Redesigning a nanobody against a Streptomyces SseB domain protein

The target was an SseB protein N-terminal domain-containing protein from Streptomyces, or possibly one domain of it.

Target sequence: MRREFTALLGEFRRTAVLLPLSDDGLPLAGDFGGVRWLYTFSDEAALARFAAARGAADQEWAYERVLGARLLDAVAPALRVPCGMAVDVASPGDELLLPPISGVVPDAVAVDAGAYGEGNEQ

Starting nanobody (VHH) sequence: EVQLVESGGGLVQPGGSLTLSCAASGSISSNNAMAWYRQAPGKKRELVAGIIVLGFELYMDSVKGRFTISRDNAKNSVYLQMNSLRAEDTAVYYCAASRGRNSLFSLDYWGQGTLVTVSS

Predicted structure:
């Protein structure tokens, strides 16, 4: 089971995913549990399903195509808040949460490595 | 096929404690995300706490520090320890689980709920 997650994480890191932007030009995100979750999508069909689920199917979405590794290793650390990925939300069976913990993001910004002072249980 | 059965709800005074339990029947993997949702009268169902891959725990802001989610894979169960209870915690609490992928946003299995009432 840990091997399955490691394989999914590796696949994400090697994939250029879509990162939609909010009206202010920042990554589209939701906050829950002290973590900023960036919405990311494997392809335009997945983004379209998300937009439809939110009642925004007719809205044009600005997005950037970004390598998953760059999101985890550079973009998330630059936000200076605990940051994870919510992948393919509204695509049942394909959804994946990548939490900001050691082994997923750099230790300097991992909540379980003491980076933000209020990490999850270790 | 998974069935989720909650228990442990009841009437408790403000400041009290309560432990909710959720027993899963059928095959549920430790990789499946599990969560507690609640619904107060006249309000939408809201995510209270979740436990996802590698045991990562998430809590809504108003319960953080007061509630603890835990998982016992040997008993195929998840728990919610609720301390320092307040009137606003009164709700029906639902156990939920995802079907395979690690998600708290599209939960596939739901229990019938257990009522928690926090009142003098």
């Amino acid at each position: 089971m840990r091997r399955e997650f490691t394989a999914l994480l590796g696949e994400f890191r090697r994939t250029a995913v879509l990162l939609p932007l909010s009206d202010d030009g920042l990554p589209l995100a939701g906050d829950f549990g002290g973590v900023r979750w960036l919405y990311t999508f494997s392809d335009e069909a997945a983004l379209a399903r998300f937009a439809a689920a939110r009642g925004a199917a007719d809205q044009e979405w600005a997005y950037e195509r970004v390598l998953g590794a760059r999101l985890l290793d550079a973009v998330a650390p630059a936000l200076r808040v605990p940051c994870g990925m919510a992948v393919d939300v509204a695509s049942p069976g394909d959804e994946l949460l990548l939490p900001p913990i050691s082994g997923v993001v750099p230790d300097a910004v991992a909540v379980d490595a003491g980076a933000y002072g209020e990490g999850n249980e270790q | 096929e998974v069935q989720l059965v909650e228990s442990g709800g009841g009437l408790v005074q403000p400041g009290g404690s309560l432990t909710l339990s959720c027993a899963a029947s059928g095959s549920i993997s430790s990789n499946n995300a599990m969560a507690w949702y609640r619904q107060a009268p006249g309000k939408k169902r809201e995510l209270v706490a979740g436990i996802i891959v590698l045991g990562f725990e998430l809590y809504m802001d108003s319960v953080k520090g007061r509630f603890t989610i835990s998982r016992d894979n040997a008993k195929n169960s998840v728990y919610l320890q609720m301390n320092s209870l307040r009137a606003e915690d009164t709700a029906v609490y639902y156990c939920a689980a995802s079907r395979g992928r690690n998600s708290l946003f599209s939960l596939d299995y739901w229990g019938q709920g257990t009522l928690v009432t926090v009142s003098s």

The site spanned the target's N-terminal helix around F5, strand residues F32, W37 and L97, and loop residues including E95 and P99. The binder approached it mainly through its CDR2 and CDR3 loops. Numbering is sequential along each chain and follows no antibody scheme.

All structures and binding changes were computed, not measured. Each round made one or more swaps in the working design, the best binder up to that point.

Round 1. What R101->L did to predicted binding was leave it about as it was. In CDR3, arginine had rested against target L8, G93, D94 and E95 and hydrogen-bonded to the G93 backbone. Leucine lay against target E4, F5 and L8 instead, perhaps trading polar contact for comparable nonpolar packing. The starting sequence remained the working design.

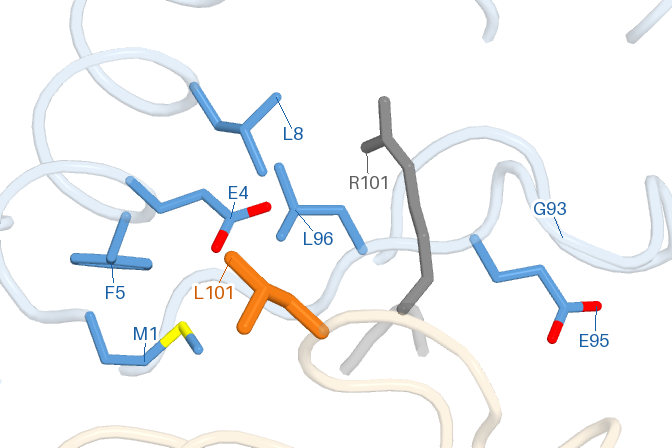
R101->L, with the old side chain gray, the new one orange and target residues including E4, F5, L8 and G93 blue. In every panel, a dashed line is a polar contact in that particular model; the description keeps to bonds found in a majority of the models.

Round 2. With Y59->F made in this binder, modelled binding to the target stayed put. Either ring at this CDR2 position only grazed target F32 and G33, suggesting that the hydroxyl contributed little. Binder R101 also lost contact with target L8. The swap was not kept.

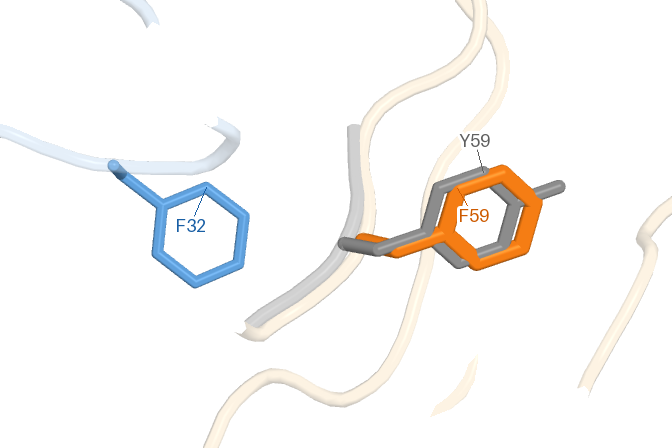
Y59->F beside target F32.

Round 3. In the model, F56->D with R101->M appeared to leave the binder worse at binding the target. The CDR2 phenylalanine had covered target V35, P99, P100, I101 and V111, whereas aspartate merely brushed P99 and I101, and binder L54 lost I101 too. Methionine moved from arginine's partners to target E4 and F5. A charge facing a hydrophobic patch was a plausible cause, though this pair alone could not show it. Both swaps were dropped.

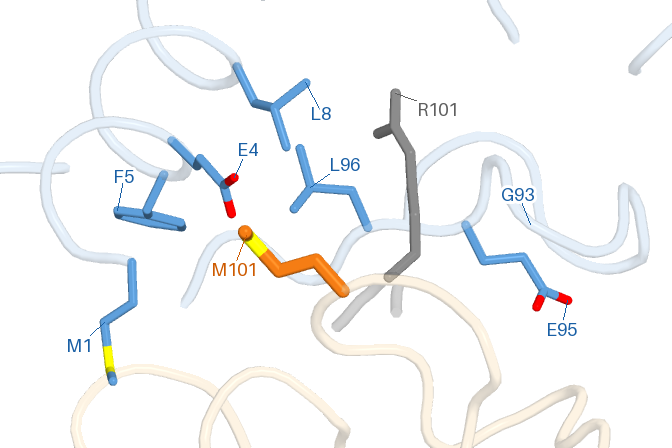
R101->M with target residues including E4, F5, G93 and E95.

Round 4. Binding-wise, the variant with S29->F and L58->H was predicted to be severely impaired. S29 in CDR1 had made no lasting target contact, while L58 in CDR2 had nestled against target F32, G33 and W37. The variant could not be placed reliably, so its contacts offered no explanation. Polar histidine may have suited that aromatic patch poorly, but either swap could have been responsible, and neither was kept.

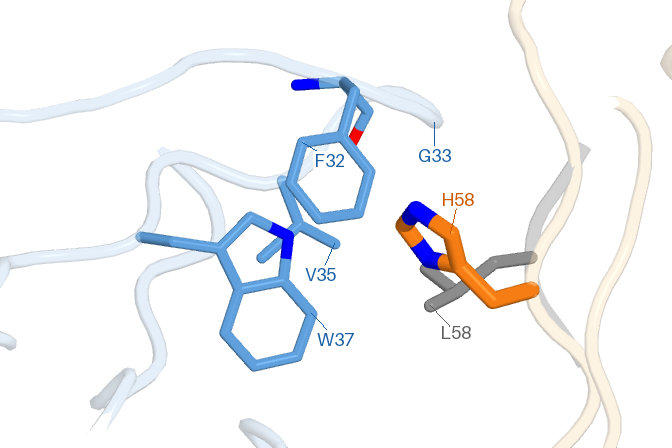
L58->H with target F32, G33, V35 and W37.

Round 5. The R101->K form of the binder was expected to grip the target about as tightly. Lysine preserved the positive charge and the contacts with target L8, D94 and E95, but lost the hydrogen bond to G93. Binder N31 gained one to target E4, possibly compensating. The working design did not change.

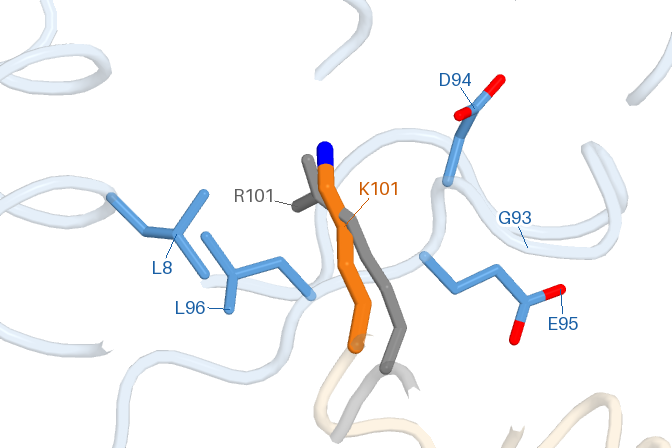
R101->K with target L8, G93, D94, E95 and L96.

Round 6. What S103->I did to computed binding was leave it roughly level. This CDR3 serine had touched and hydrogen-bonded to target E95; isoleucine only skimmed E95, L96 and L97. Binder N102 also lost a hydrogen bond to the target L97 backbone. The serine hydroxyl seemed dispensable, but a bulky replacement brought no advantage and was set aside.

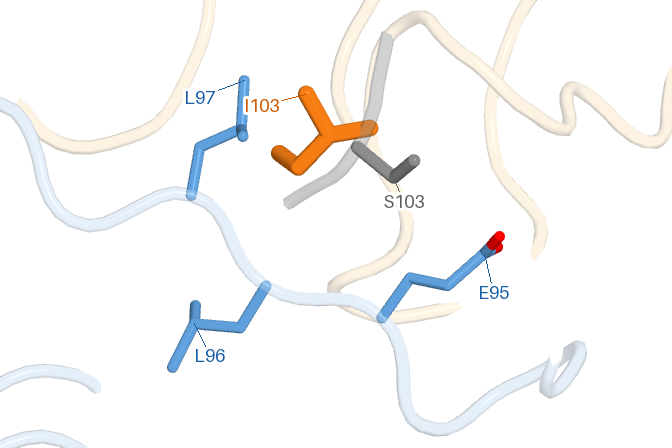
S103->I beside target E95, L96 and L97.

Round 7. When E57->R was made in this binder, predicted binding held steady. Neither residue at this CDR2 position kept in contact with the target, which probably explained why reversing the charge mattered so little. Glutamate stayed.

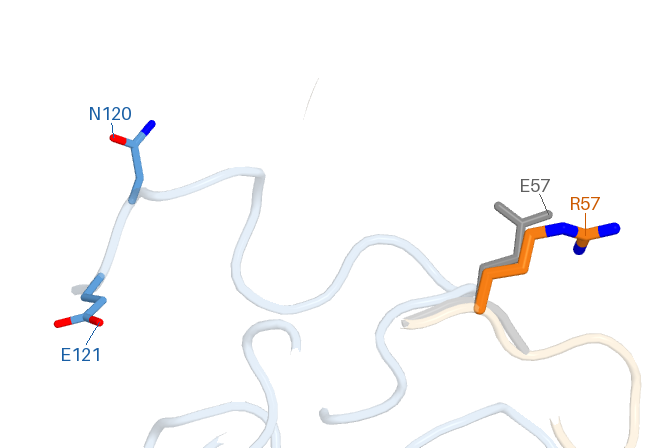
E57->R with target N120 and E121.

Round 8. In the model, V53->E with Y59->L appeared to leave the binder far worse at binding. V53 in CDR2 had sat against target F5 and P99, while Y59 had lain at the fringe of the interface. No dependable bound arrangement emerged. Burying a carboxylate among nonpolar rings could have been costly, but losing the aromatic ring at binder position 59 might also have mattered. Both swaps were discarded.

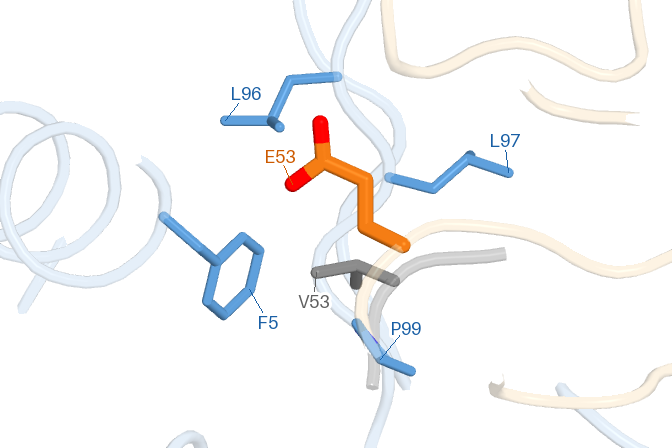
V53->E with target F5, L96, L97 and P99.

Round 9. In terms of modelled binding, the S106->K variant was impaired. The CDR3 serine had hydrogen-bonded to target E95, which lysine scarcely reached despite its complementary charge. Binder R101 and N102 also lost hydrogen bonds to the target backbone at G93 and L97, respectively. The long side chain probably disturbed the loop's fit, and it was not adopted.

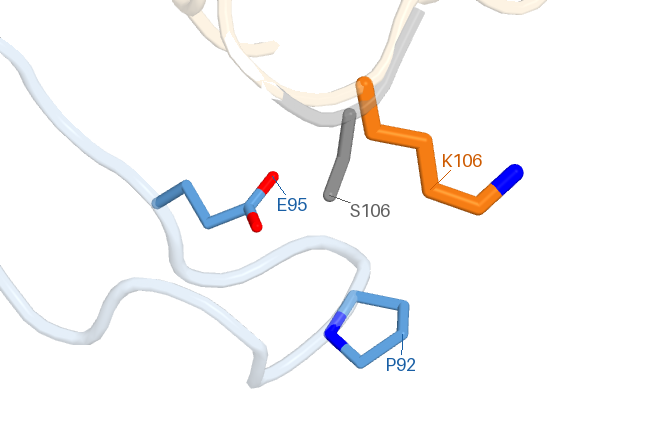
S106->K beside target P92 and E95.

Round 10. The R101->M form was predicted to hold the target about as tightly as the working design. Like leucine, methionine gave up the target's G93 to E95 stretch and lay against E4, F5 and L8. It was not kept, but its neutrality pointed to F56->D as the likely source of the loss in round 3.

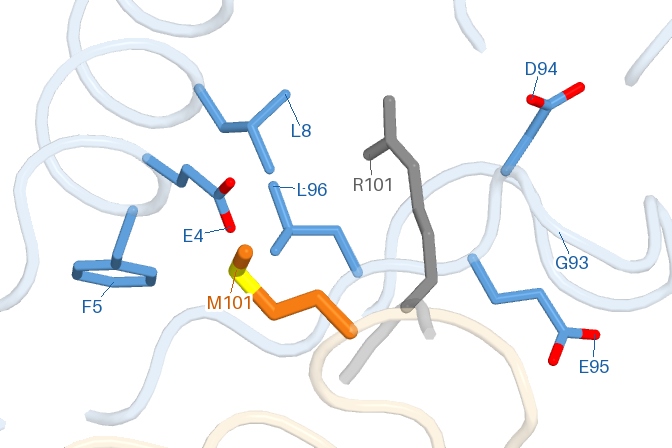
R101->M with target residues including E4, F5, L8 and D94.

Round 11. What V53->I did to expected binding was leave it much as it was. Isoleucine met the same target residues as valine, F5 and P99, while binder F56 lost touch with target P100. The position seemed to tolerate a slightly larger hydrophobic group without rewarding it, and valine remained.

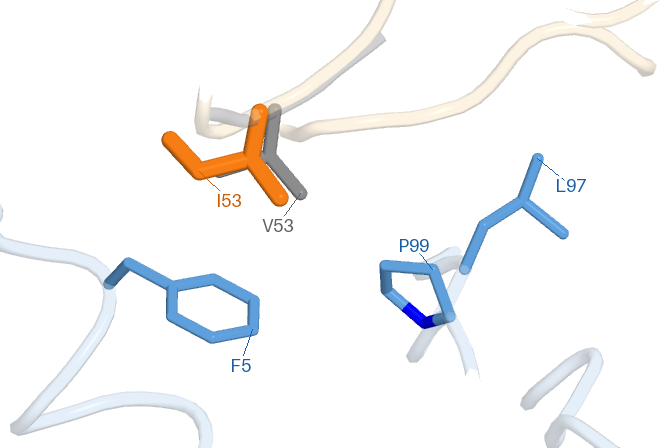
V53->I beside target F5, L97 and P99.

Round 12. With S103->A made in this binder, predicted binding went up sharply. Alanine lost serine's hydrogen bond to target E95 but still rested against that residue. Binder L104 gained a backbone hydrogen bond to E95, and binder F105 now reached target F32 and W37. Since isoleucine had also removed the hydroxyl without benefit, alanine's small size probably let the loop settle more closely. This became the working design.

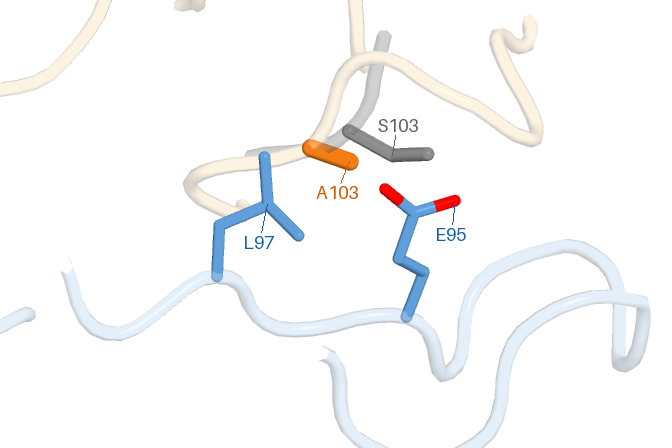
S103->A beside target E95 and L97.

Round 13. In the model, S106->G appeared to leave the binder poorer at binding the target. In the new working design, serine had hydrogen-bonded to the target A90 backbone and engaged target E95 through packing and both side-chain and backbone hydrogen bonds. Glycine retained only the backbone bond to E95 and may also have loosened the loop. A new backbone bond between binder Y59 and target G33 evidently did not compensate, and the swap was dropped.

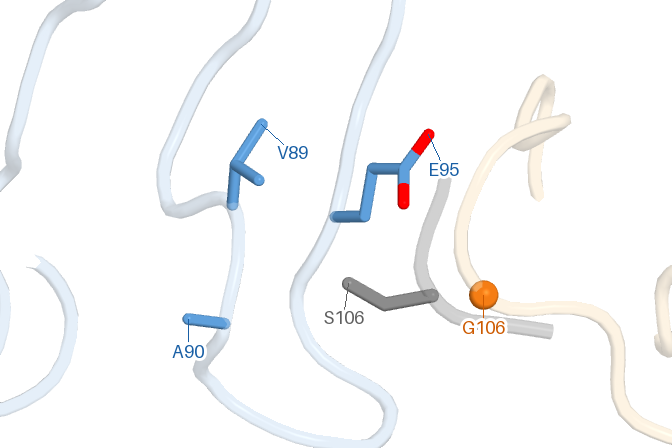
S106->G with target V89, A90 and E95.

Round 14. Binding-wise, the S106->T variant was computed to be improved. Threonine preserved serine's hydrogen bonds to target A90 and E95 and added packing against A90. Together with the lysine and glycine results, this suggested a need for a short hydroxyl-bearing side chain, with room for an extra methyl group. The swap joined A103 in the working design.

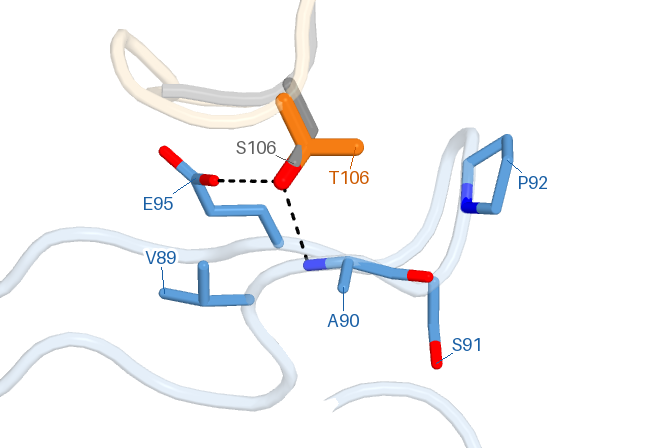
S106->T with target V89, A90, S91, P92 and E95.

Round 15. The form carrying R101->V and N102->S was predicted to grip the target more tightly. Arginine had by now been touching target L8 and D94 and bonding to the D94 backbone; valine instead met target M1, E4 and F5. Serine kept asparagine's hydrogen bonds to the target L97 backbone and added packing there, although binder F105 lost target A86. The shorter side chains may have fitted more snugly, but neither was tested alone, so the credit belonged to the pair. Both were carried forward.

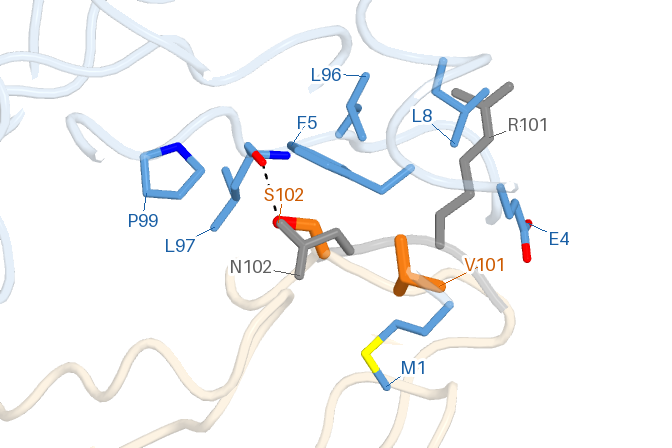
R101->V and N102->S with target residues including M1, E4, F5 and L97.

Round 16. What G55->D with V101->Y did to modelled binding was leave it essentially unchanged. Position 55 in CDR2 had no persistent target contact as either residue. Tyrosine touched target E4 and L8 where valine had touched M1, E4 and F5, and binder N31 lost its hydrogen bond to the target M1 backbone. The helix seemed to accept varied partners, and neither swap was retained.

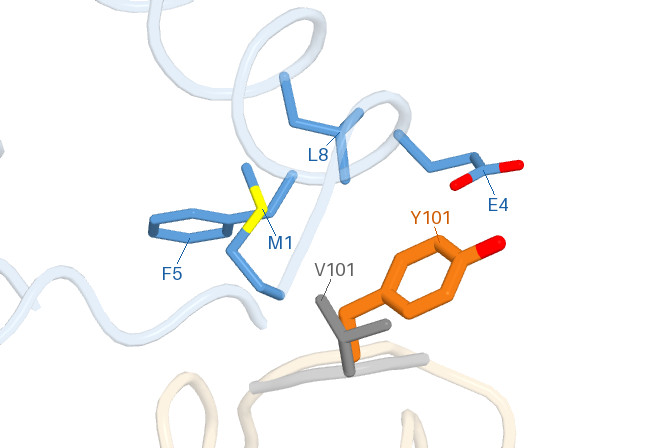
V101->Y with target M1, E4, F5 and L8.

The best design overall came from round 15 and carried R101->V, N102->S, S103->A and S106->T. Its interface was confidently modelled, and its predicted binding was far better than that of the starting nanobody.

Final sequence: EVQLVESGGGLVQPGGSLTLSCAASGSISSNNAMAWYRQAPGKKRELVAGIIVLGFELYMDSVKGRFTISRDNAKNSVYLQMNSLRAEDTAVYYCAASRGVSALFTLDYWGQGTLVTVSS

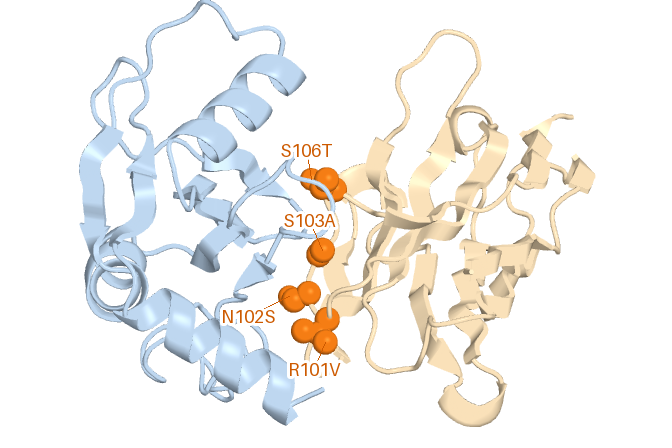
The final complex, with the target pale blue, the binder pale orange and side chains differing from the start as orange spheres.

On this target, the predictions favored a hydrophobic CDR2 face beside a closely fitted CDR3. Binder I52, V53, L54 and F56 covered the surface around target F5, L97, P99 and I101. Binder L58 and F105 met target F32 and W37, with framework L47 and M60 also against F32. Variants with acidic residues at binder positions 53 or 56, or histidine at 58, fared worse, although each carried another swap.

In CDR3, the predictions favored small alanine at 103 and threonine at 106, whose hydroxyl served target A90 and E95, while the binder backbone from 104 to 106 also bonded to E95. Position 101 tolerated varied side chains, and the best result paired valine there with serine at 102, against target L97. The changes to avoid, by these predictions, were adding charge to the hydrophobic face and replacing the short hydroxyl side chain at 106 with glycine or lysine.